User: The target is the nitrogen fixation protein NifX from Chlorogloeopsis.

Target sequence: MKIAFATTDRINVNAHFGWAQEIDVYEISASGYNFVETLKFDGKSKKLEVESQQDESKIKTNKDSESDDKVAAKLEALADCAIVYVASIGGIPAAKLIKQGVMPVRPHSEQEDIAFILNKLVQTLQGNPPPWLRKALQK

Starting minibinder: DDQEEDEDEFLEEMAESQLEIFDEIVEELMDMFEDSDNDEEKNEELYEIAKRVKDMLSDFFDDDEYGKNFSSEVKKKARKLKKYLKDIIKKLR

Structure prediction before any mutation:
């Protein structure tokens, strides 16, 4: 199954879903895990978002569908993932992921290392995984 | 045995973090429900989302082999969120 991680350093889950510019995708099974790809998005950093706010009227010319297209593109890029790890996420984006069959997960503050998470999930898959993880394997 | 105990701790801590996401989702669904009165398309979308969120919440927190290790506070909050979702689903039925 595929698991995605919103990250800025490719080591930790440290990016907000809406601002993530890079999402690392891994494939995982009871045999282990391997890196698949980095998904890249024209996400907005706080610094970039402040600068682009002055272009809001330019974006607002017939570009309102572009904002929807960016959300749809991000959801589409994650469509084959079962899980997406994020540092934080708003309720509406989370609901949209769930409607699509993608589970948003926030790691505990002491457990944000991607390799740690992957190793723990592999160990769980080698045992008797919980219902939510068994369903994720079937996607 | 040590591996099993480590996995239970990992899953319990993850479940605590998940409650925060589910809480935000349920808050948004309640707000959307209050705002969506008589809009059939919005109500259909809310109904589908609420059912999927409730199913996922149940898969995470229902008392099977892994759910028995969650704290009573975690279980109580999960049941409260599930109740909110059931109420939304009933009103949209």
């Amino acid at each position: 199954m595929k698991i995605a991680f919103a990250t800025t350093d490719r080591i930790n889950v440290n990016a907000h879903f809406g601002w993530a510019q890079e999402i690392d995708v891994y494939e995982i099974s009871a045999s282990g895990y391997n890196f698949v790809e980095t998904l890249k998005f024209d996400g907005k950093s706080k610094k970039l978002e402040v600068e682009s706010q002055q272009d809001e009227s330019k974006i607002k010319t017939n570009k309102d569908s572009e904002s929807d297209d960016k959300v749809a593109a991000k959801l589409e890029a994650l469509a084959d993932c079962a899980i997406v790890y994020v540092a934080s996420i708003g309720g509406i984006p989370a609901a949209k992921l769930i409607k699509q069959g993608v589970m948003p997960v926030r790691p505990h503050s002491e457990q944000e290392d991607i390799a740690f998470i992957l190793n723990k999930l592999v160990q769980t898959l080698q045992g008797n995984p919980p219902p939510w993880l068994r369903k994720a394997l079937q996607k | 045995d040590d591996q099993e105990e480590d996995e239970d701790e990992f899953l319990e801590e993850m479940a605590e973090s998940q409650l925060e996401i589910f809480d935000e989702i349920v808050e948004e669904l309640m707000d959307m429900f209050e705002d969506s009165d008589n809009d059939e398309e919005k109500n259909e979308e809310l109904y589908e989302i609420a059912k999927r969120v409730k199913d996922m919440l149940s898969d995470f927190f229902d008392d099977d082999e892994y759910g028995k290790n969650f704290s009573s506070e975690v279980k109580k909050k999960a049941r409260k969120l599930k109740k909110y979702l059931k109420d939304i689903i009933k009103k949209l039925r």

Advisor: All structures and binding outcomes here are predictions from computer modelling, not measurements.

User: The first trial puts Q18K and E20L in the binder's first helix. Is this variant predicted to bind better?

Advisor: No, predicted far worse, so the starting design remains the parent. Gln18 hydrogen-bonds to the target backbone at Pro104 and Arg106, whereas lysine loses those bonds and lies against target Met103 and Trp132. Leu20 also gives up a salt bridge to target Arg106. Either loss could matter.

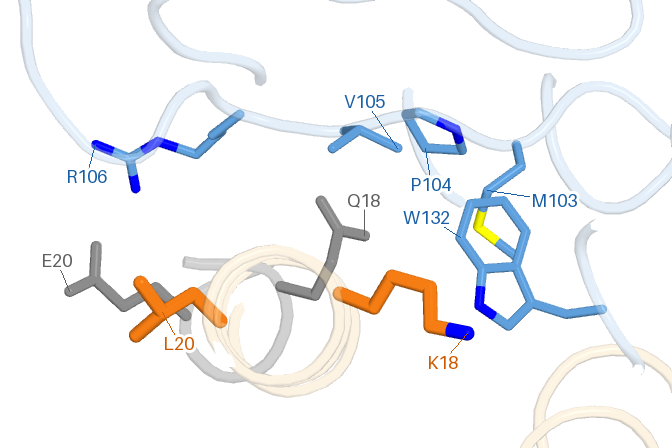
Q18K and E20L near target Pro104, Arg106 and Trp132, with old side chains gray, new ones orange and target residues blue. Dashes in these pictures mark polar contacts in a single prediction; the text goes by what most predictions agree on, which may be fewer bonds.

User: With E13N in that helix, does the modelled hold change?

Advisor: Not really, so the parent stays. Glu13's hydrogen bond to target Gln111 disappears, but asparagine keeps the contact with target His108 and adds a backbone hydrogen bond there, perhaps an even trade.

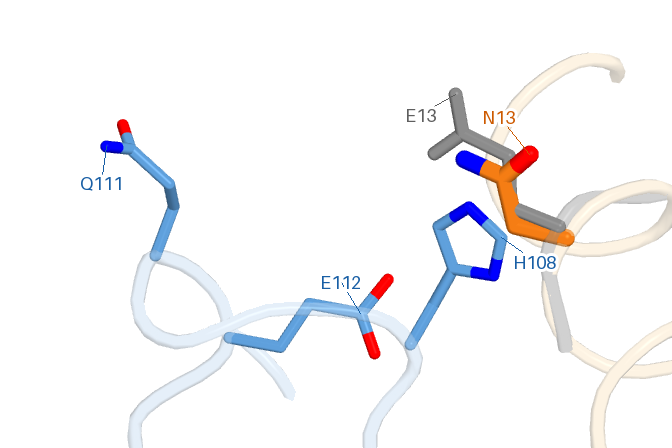
E13N beside target His108 and Gln111.

User: Does E7I, near the binder's N-terminus, improve predicted binding?

Advisor: No, it's no different. Glu7 touches target Gln123 and hydrogen-bonds to the backbone of Thr124. Isoleucine rests against both without that bond, which seems dispensable.

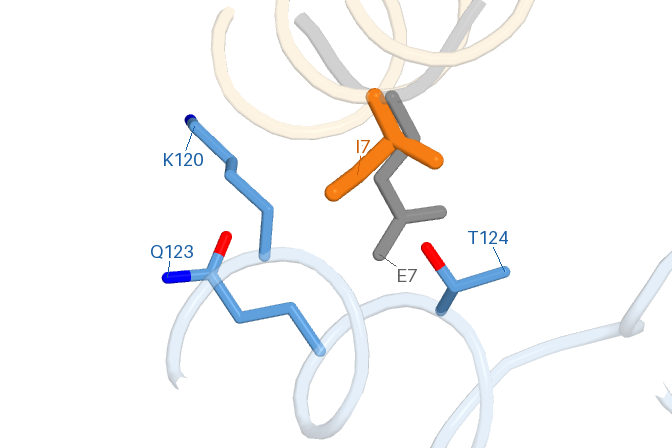
E7I beside target Gln123 and Thr124.

User: Is F10Y, with R52E in the second helix, predicted to be better?

Advisor: No, predicted comparable. Tyr10 keeps phenylalanine's contacts with target Phe116 and Lys120, though not Leu121, so another aromatic ring seems acceptable. Glu52 still lies against target Lys99 but lacks arginine's hydrogen bond to its backbone.

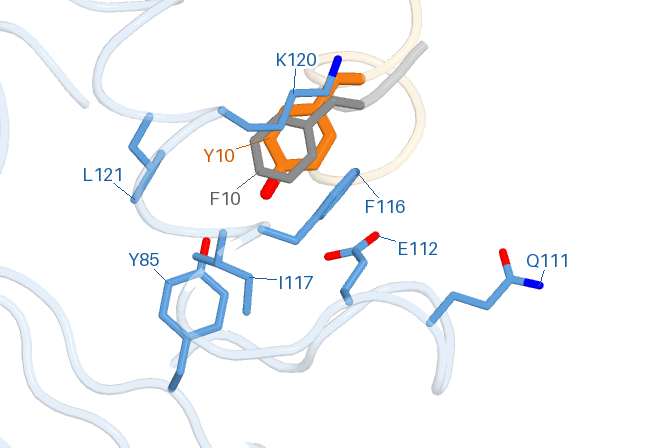
F10Y among target Phe116, Lys120 and Leu121.

User: If we swap in F10S and F60N, does the predicted grip change?

Advisor: Yes, it weakens. Ser10 only grazes target Lys120, leaving the ring's other contacts unfilled. Asn60, in the second helix, hydrogen-bonds to the backbone of target Trp132 but loses phenylalanine's contact with Met103. Lost hydrophobic packing is the likely cost, though either mutation could be responsible.

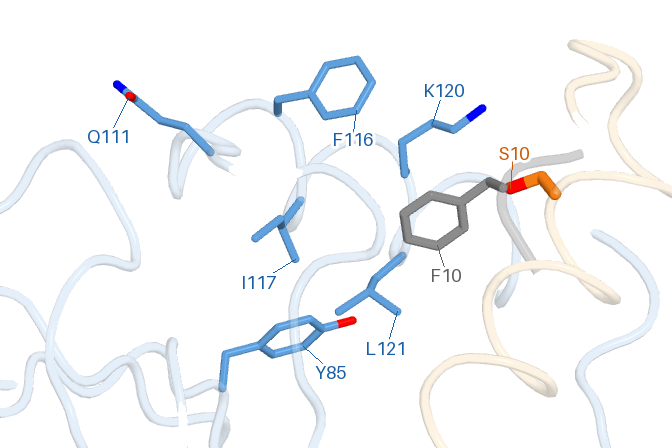
F10S near target Phe116, Lys120 and Leu121.

User: Do L11V and M56I, in the first and second helices, make a better binder in the model?

Advisor: No, a worse one. Leu11 packs against target Thr124 and Pro130, which the shorter valine hardly reaches. Ile56 retains methionine's contacts with target Ile98 and Met103. Elsewhere, binder Gln18 and Tyr66 each lose a hydrogen bond to the target backbone. Shorter reach or a shifted fit could explain the drop.

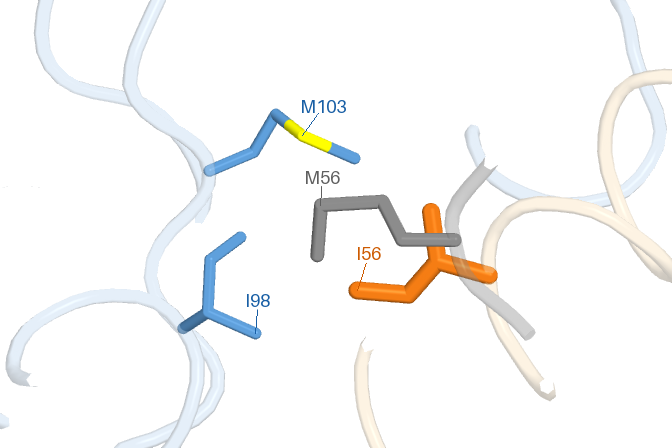
M56I beside target Ile98 and Met103.

User: Is E48D, in the second helix, predicted to bind better?

Advisor: No, predicted comparable. Both acidic side chains merely brush target Lys99, so their length probably matters little.

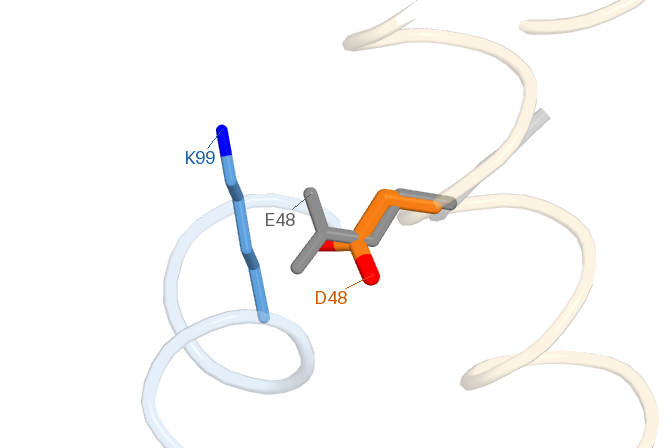
E48D near target Lys99.

User: Do I21K and I25T, in the first helix, alter the modelled hold?

Advisor: Yes, it loosens. Ile21 nestles against target Ile89, Pro104, Val105 and Arg106, while lysine only skims Ile89. Thr25 retreats from isoleucine's contacts with target Gly91 and Ala94. This largely nonpolar surface seems poorly suited to the charged and polar pair.

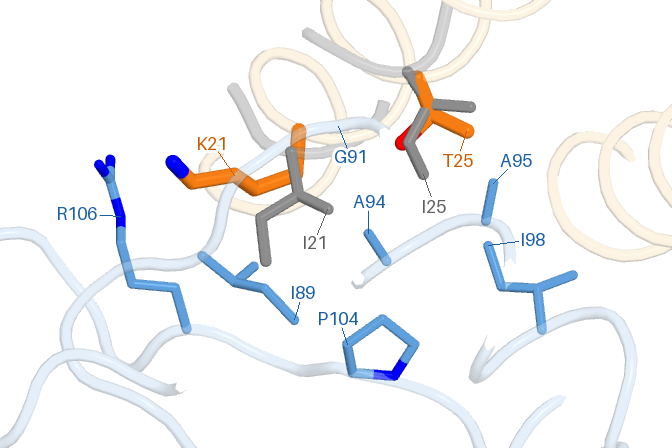
I21K and I25T near target Ile89, Gly91, Ala94 and Pro104.

User: Does R52D improve predicted binding?

Advisor: No, it makes it worse. Aspartate trades arginine's hydrogen bond to the backbone of target Lys99 for a salt bridge with that lysine. Meanwhile, binder Ser17, Gln18 and Ile21 lose some packing. Glutamate was tolerated here alongside F10Y, so charge alone is an unlikely cause. Aspartate's poorer fit in helices may contribute.

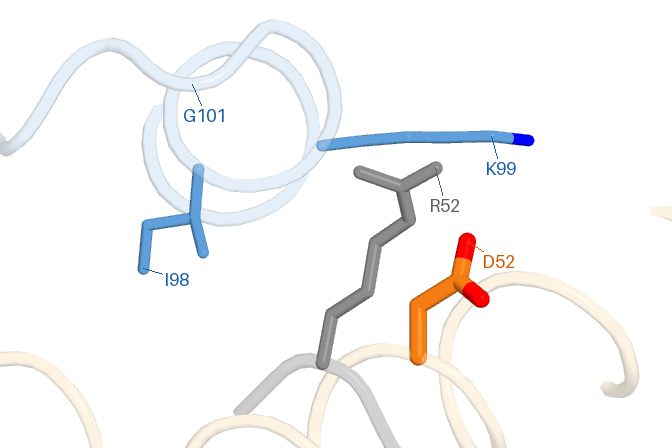
R52D beside target Ile98 and Lys99.

User: Is the E7N variant predicted to be the better binder?

Advisor: No, predicted comparable. Asparagine loses glutamate's contact with target Gln123 but touches and hydrogen-bonds to Thr124. This position appears to accept polar and nonpolar side chains alike.

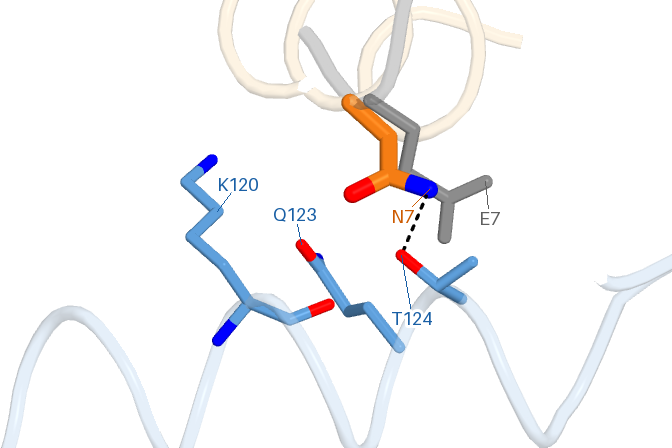
E7N beside target Gln123 and Thr124.

User: With I49L in the second helix, is the predicted hold any different?

Advisor: Yes, it holds on better, and this becomes the parent. Leucine keeps isoleucine's contacts with target Ala95 and Lys99 and also reaches Lys96, while binder Val53 now meets Ala95. Branching farther from the backbone may seat it better against this target helix, even though binder Glu45 loses its salt bridge to Lys99.

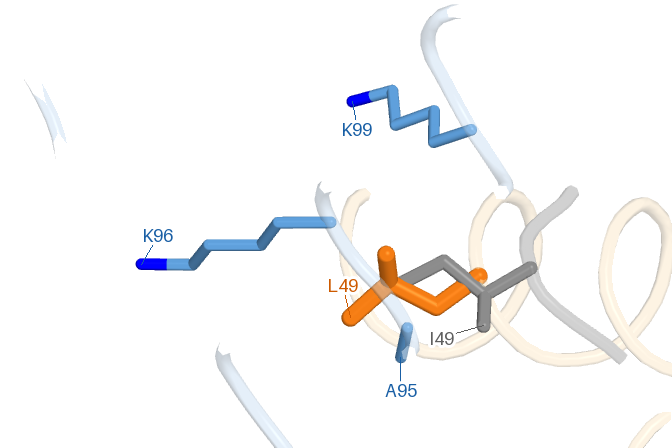
I49L against target Ala95, Lys96 and Lys99.

User: Does adding L29Y, in the first helix, with M56V improve predicted binding?

Advisor: No, it's far worse, so the I49L parent stays. Tyr29 packs against target Ile92, which leucine scarcely reaches. Val56 keeps methionine's contact with target Ile98 but loses Met103, and binder Asp59 loses its salt bridge to target Lys135. Both designs with a beta-branched residue at 56 fare worse, hinting that methionine fits better, but each carries another mutation.

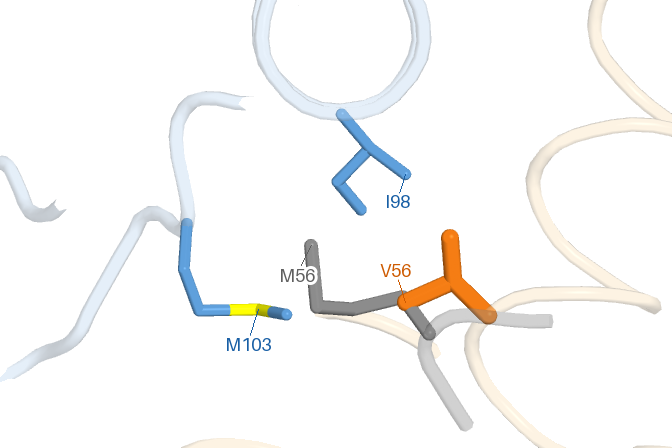
M56V near target Ile98 and Met103.

User: Is I25A predicted to bind better?

Advisor: No, predicted comparable. Alanine keeps isoleucine's contact with target Gly91 and loses Ala94. Bulk seems unnecessary here, which points toward I21K in the earlier pair, although threonine could carry its own cost.

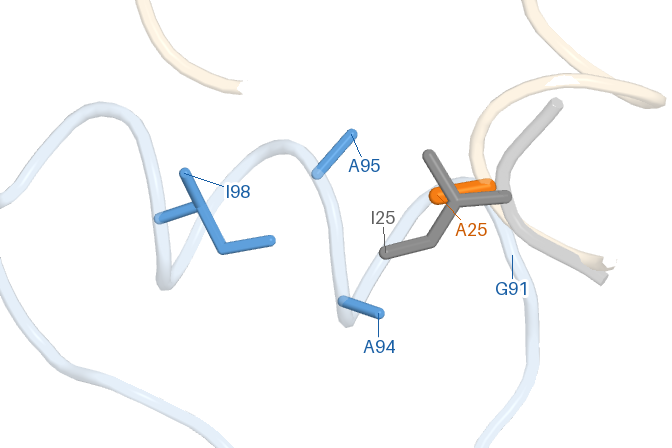
I25A near target Gly91 and Ala94.

User: If we swap in E20L with D59E, in the second helix, does the modelled grip change?

Advisor: Not really. Leu20 again forfeits the salt bridge to target Arg106. Glu59 preserves aspartate's bridge to target Lys135 and also touches Trp132. Unless that compensates, the Glu20 bridge is expendable, making Q18K the likelier cause of the first trial's large drop.

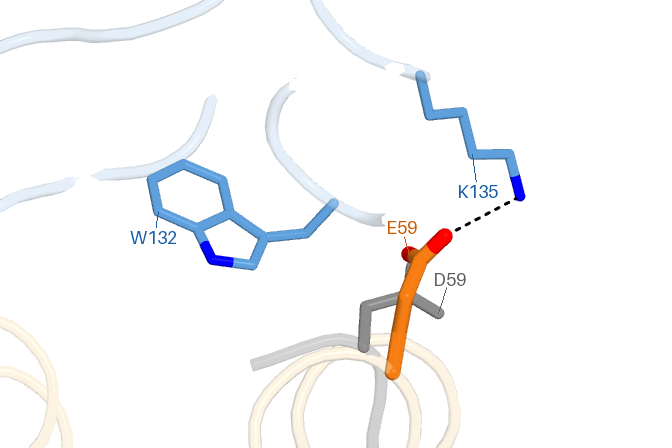
D59E beside target Trp132 and Lys135.

User: Do E7I and R52A together make a better binder in the model?

Advisor: No, it's no different. In this parent Glu7 touches target Thr124, and isoleucine extends to Lys120 and Gln123 too. Ala52 still meets target Lys99, so arginine's length and charge seem unnecessary.

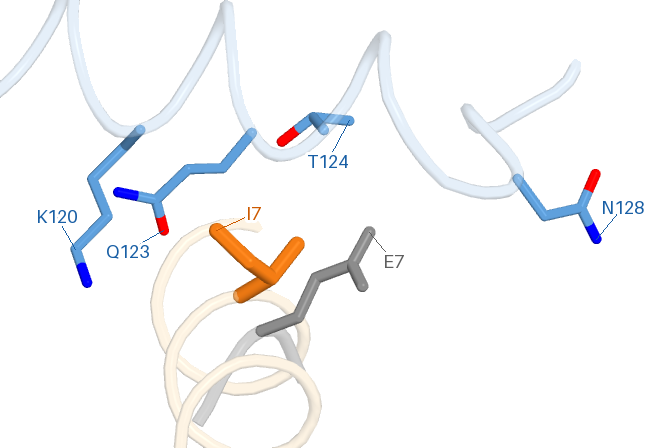
E7I beside target Lys120, Gln123 and Thr124.

User: Is E13N with E28D, both in the first helix, predicted to bind better?

Advisor: Yes, predicted better, and both are kept. Asn13 adds a backbone hydrogen bond to target His108, which binder Glu16 and Ser17 now engage too. Asp28 retains glutamate's contacts with target Gly91 and Ile92 and gains a hydrogen bond to the Gly91 backbone, perhaps helped by its shorter side chain. E13N alone made little difference on the earlier parent, but E28D is never tested alone, so the gain belongs to the pair.

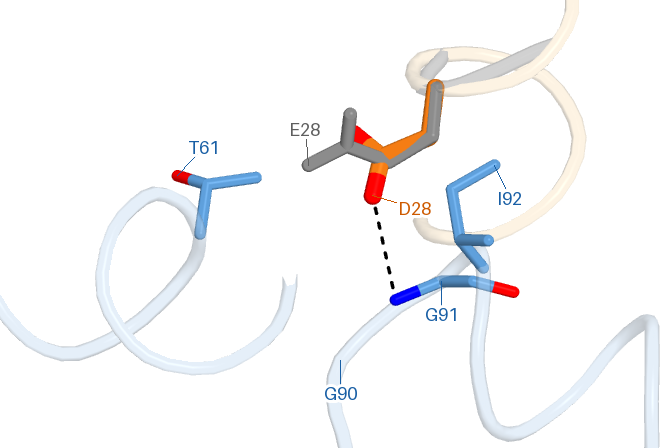
E28D beside target Gly91 and Ile92.

User: Which design comes out best overall?

Advisor: The one carrying E13N, E28D and I49L. It is predicted to bind better than the starting design, with a confidently modelled interface.

Final sequence: DDQEEDEDEFLENMAESQLEIFDEIVEDLMDMFEDSDNDEEKNEELYELAKRVKDMLSDFFDDDEYGKNFSSEVKKKARKLKKYLKDIIKKLR

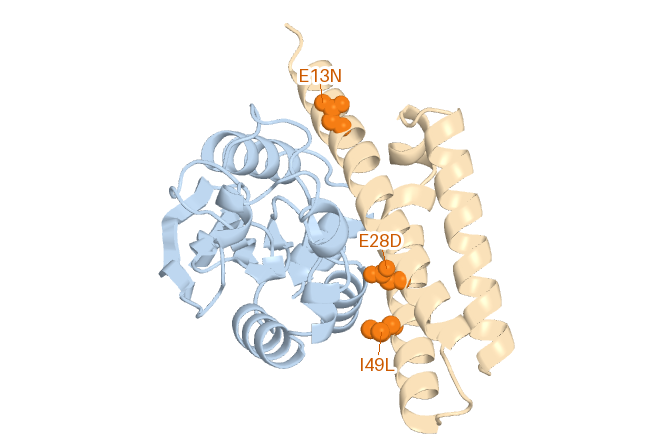
The final complex, with the target pale blue, the binder pale orange and the changed side chains as orange spheres.

User: What does this target want from a binder?

Advisor: The predictions favor hydrophobic packing along the binder's first two helices. Leucine at 49 has the most direct support, against target Ala95, Lys96 and Lys99. Paired mutations suggest keeping an aromatic ring at 10 for target Phe116 and Lys120, Leu11 for Pro130, Ile21 for Pro104 and Val105, Met56 for Ile98 and Met103, and Phe60 for Met103 and Trp132.

They also favor polar residues that hydrogen-bond to the target: Gln18 at the Pro104 backbone, and Asn13 together with Asp28 at His108 and Gly91. Binder positions 7 and 48 tolerate the changes tried, 25 accepts alanine, and the salt bridge from 20 appears optional.

The predictions argue against aspartate at 52 and, less certainly, lysine at 18 or 21, small polar replacements for the aromatic rings, and beta-branched residues at 11 or 56.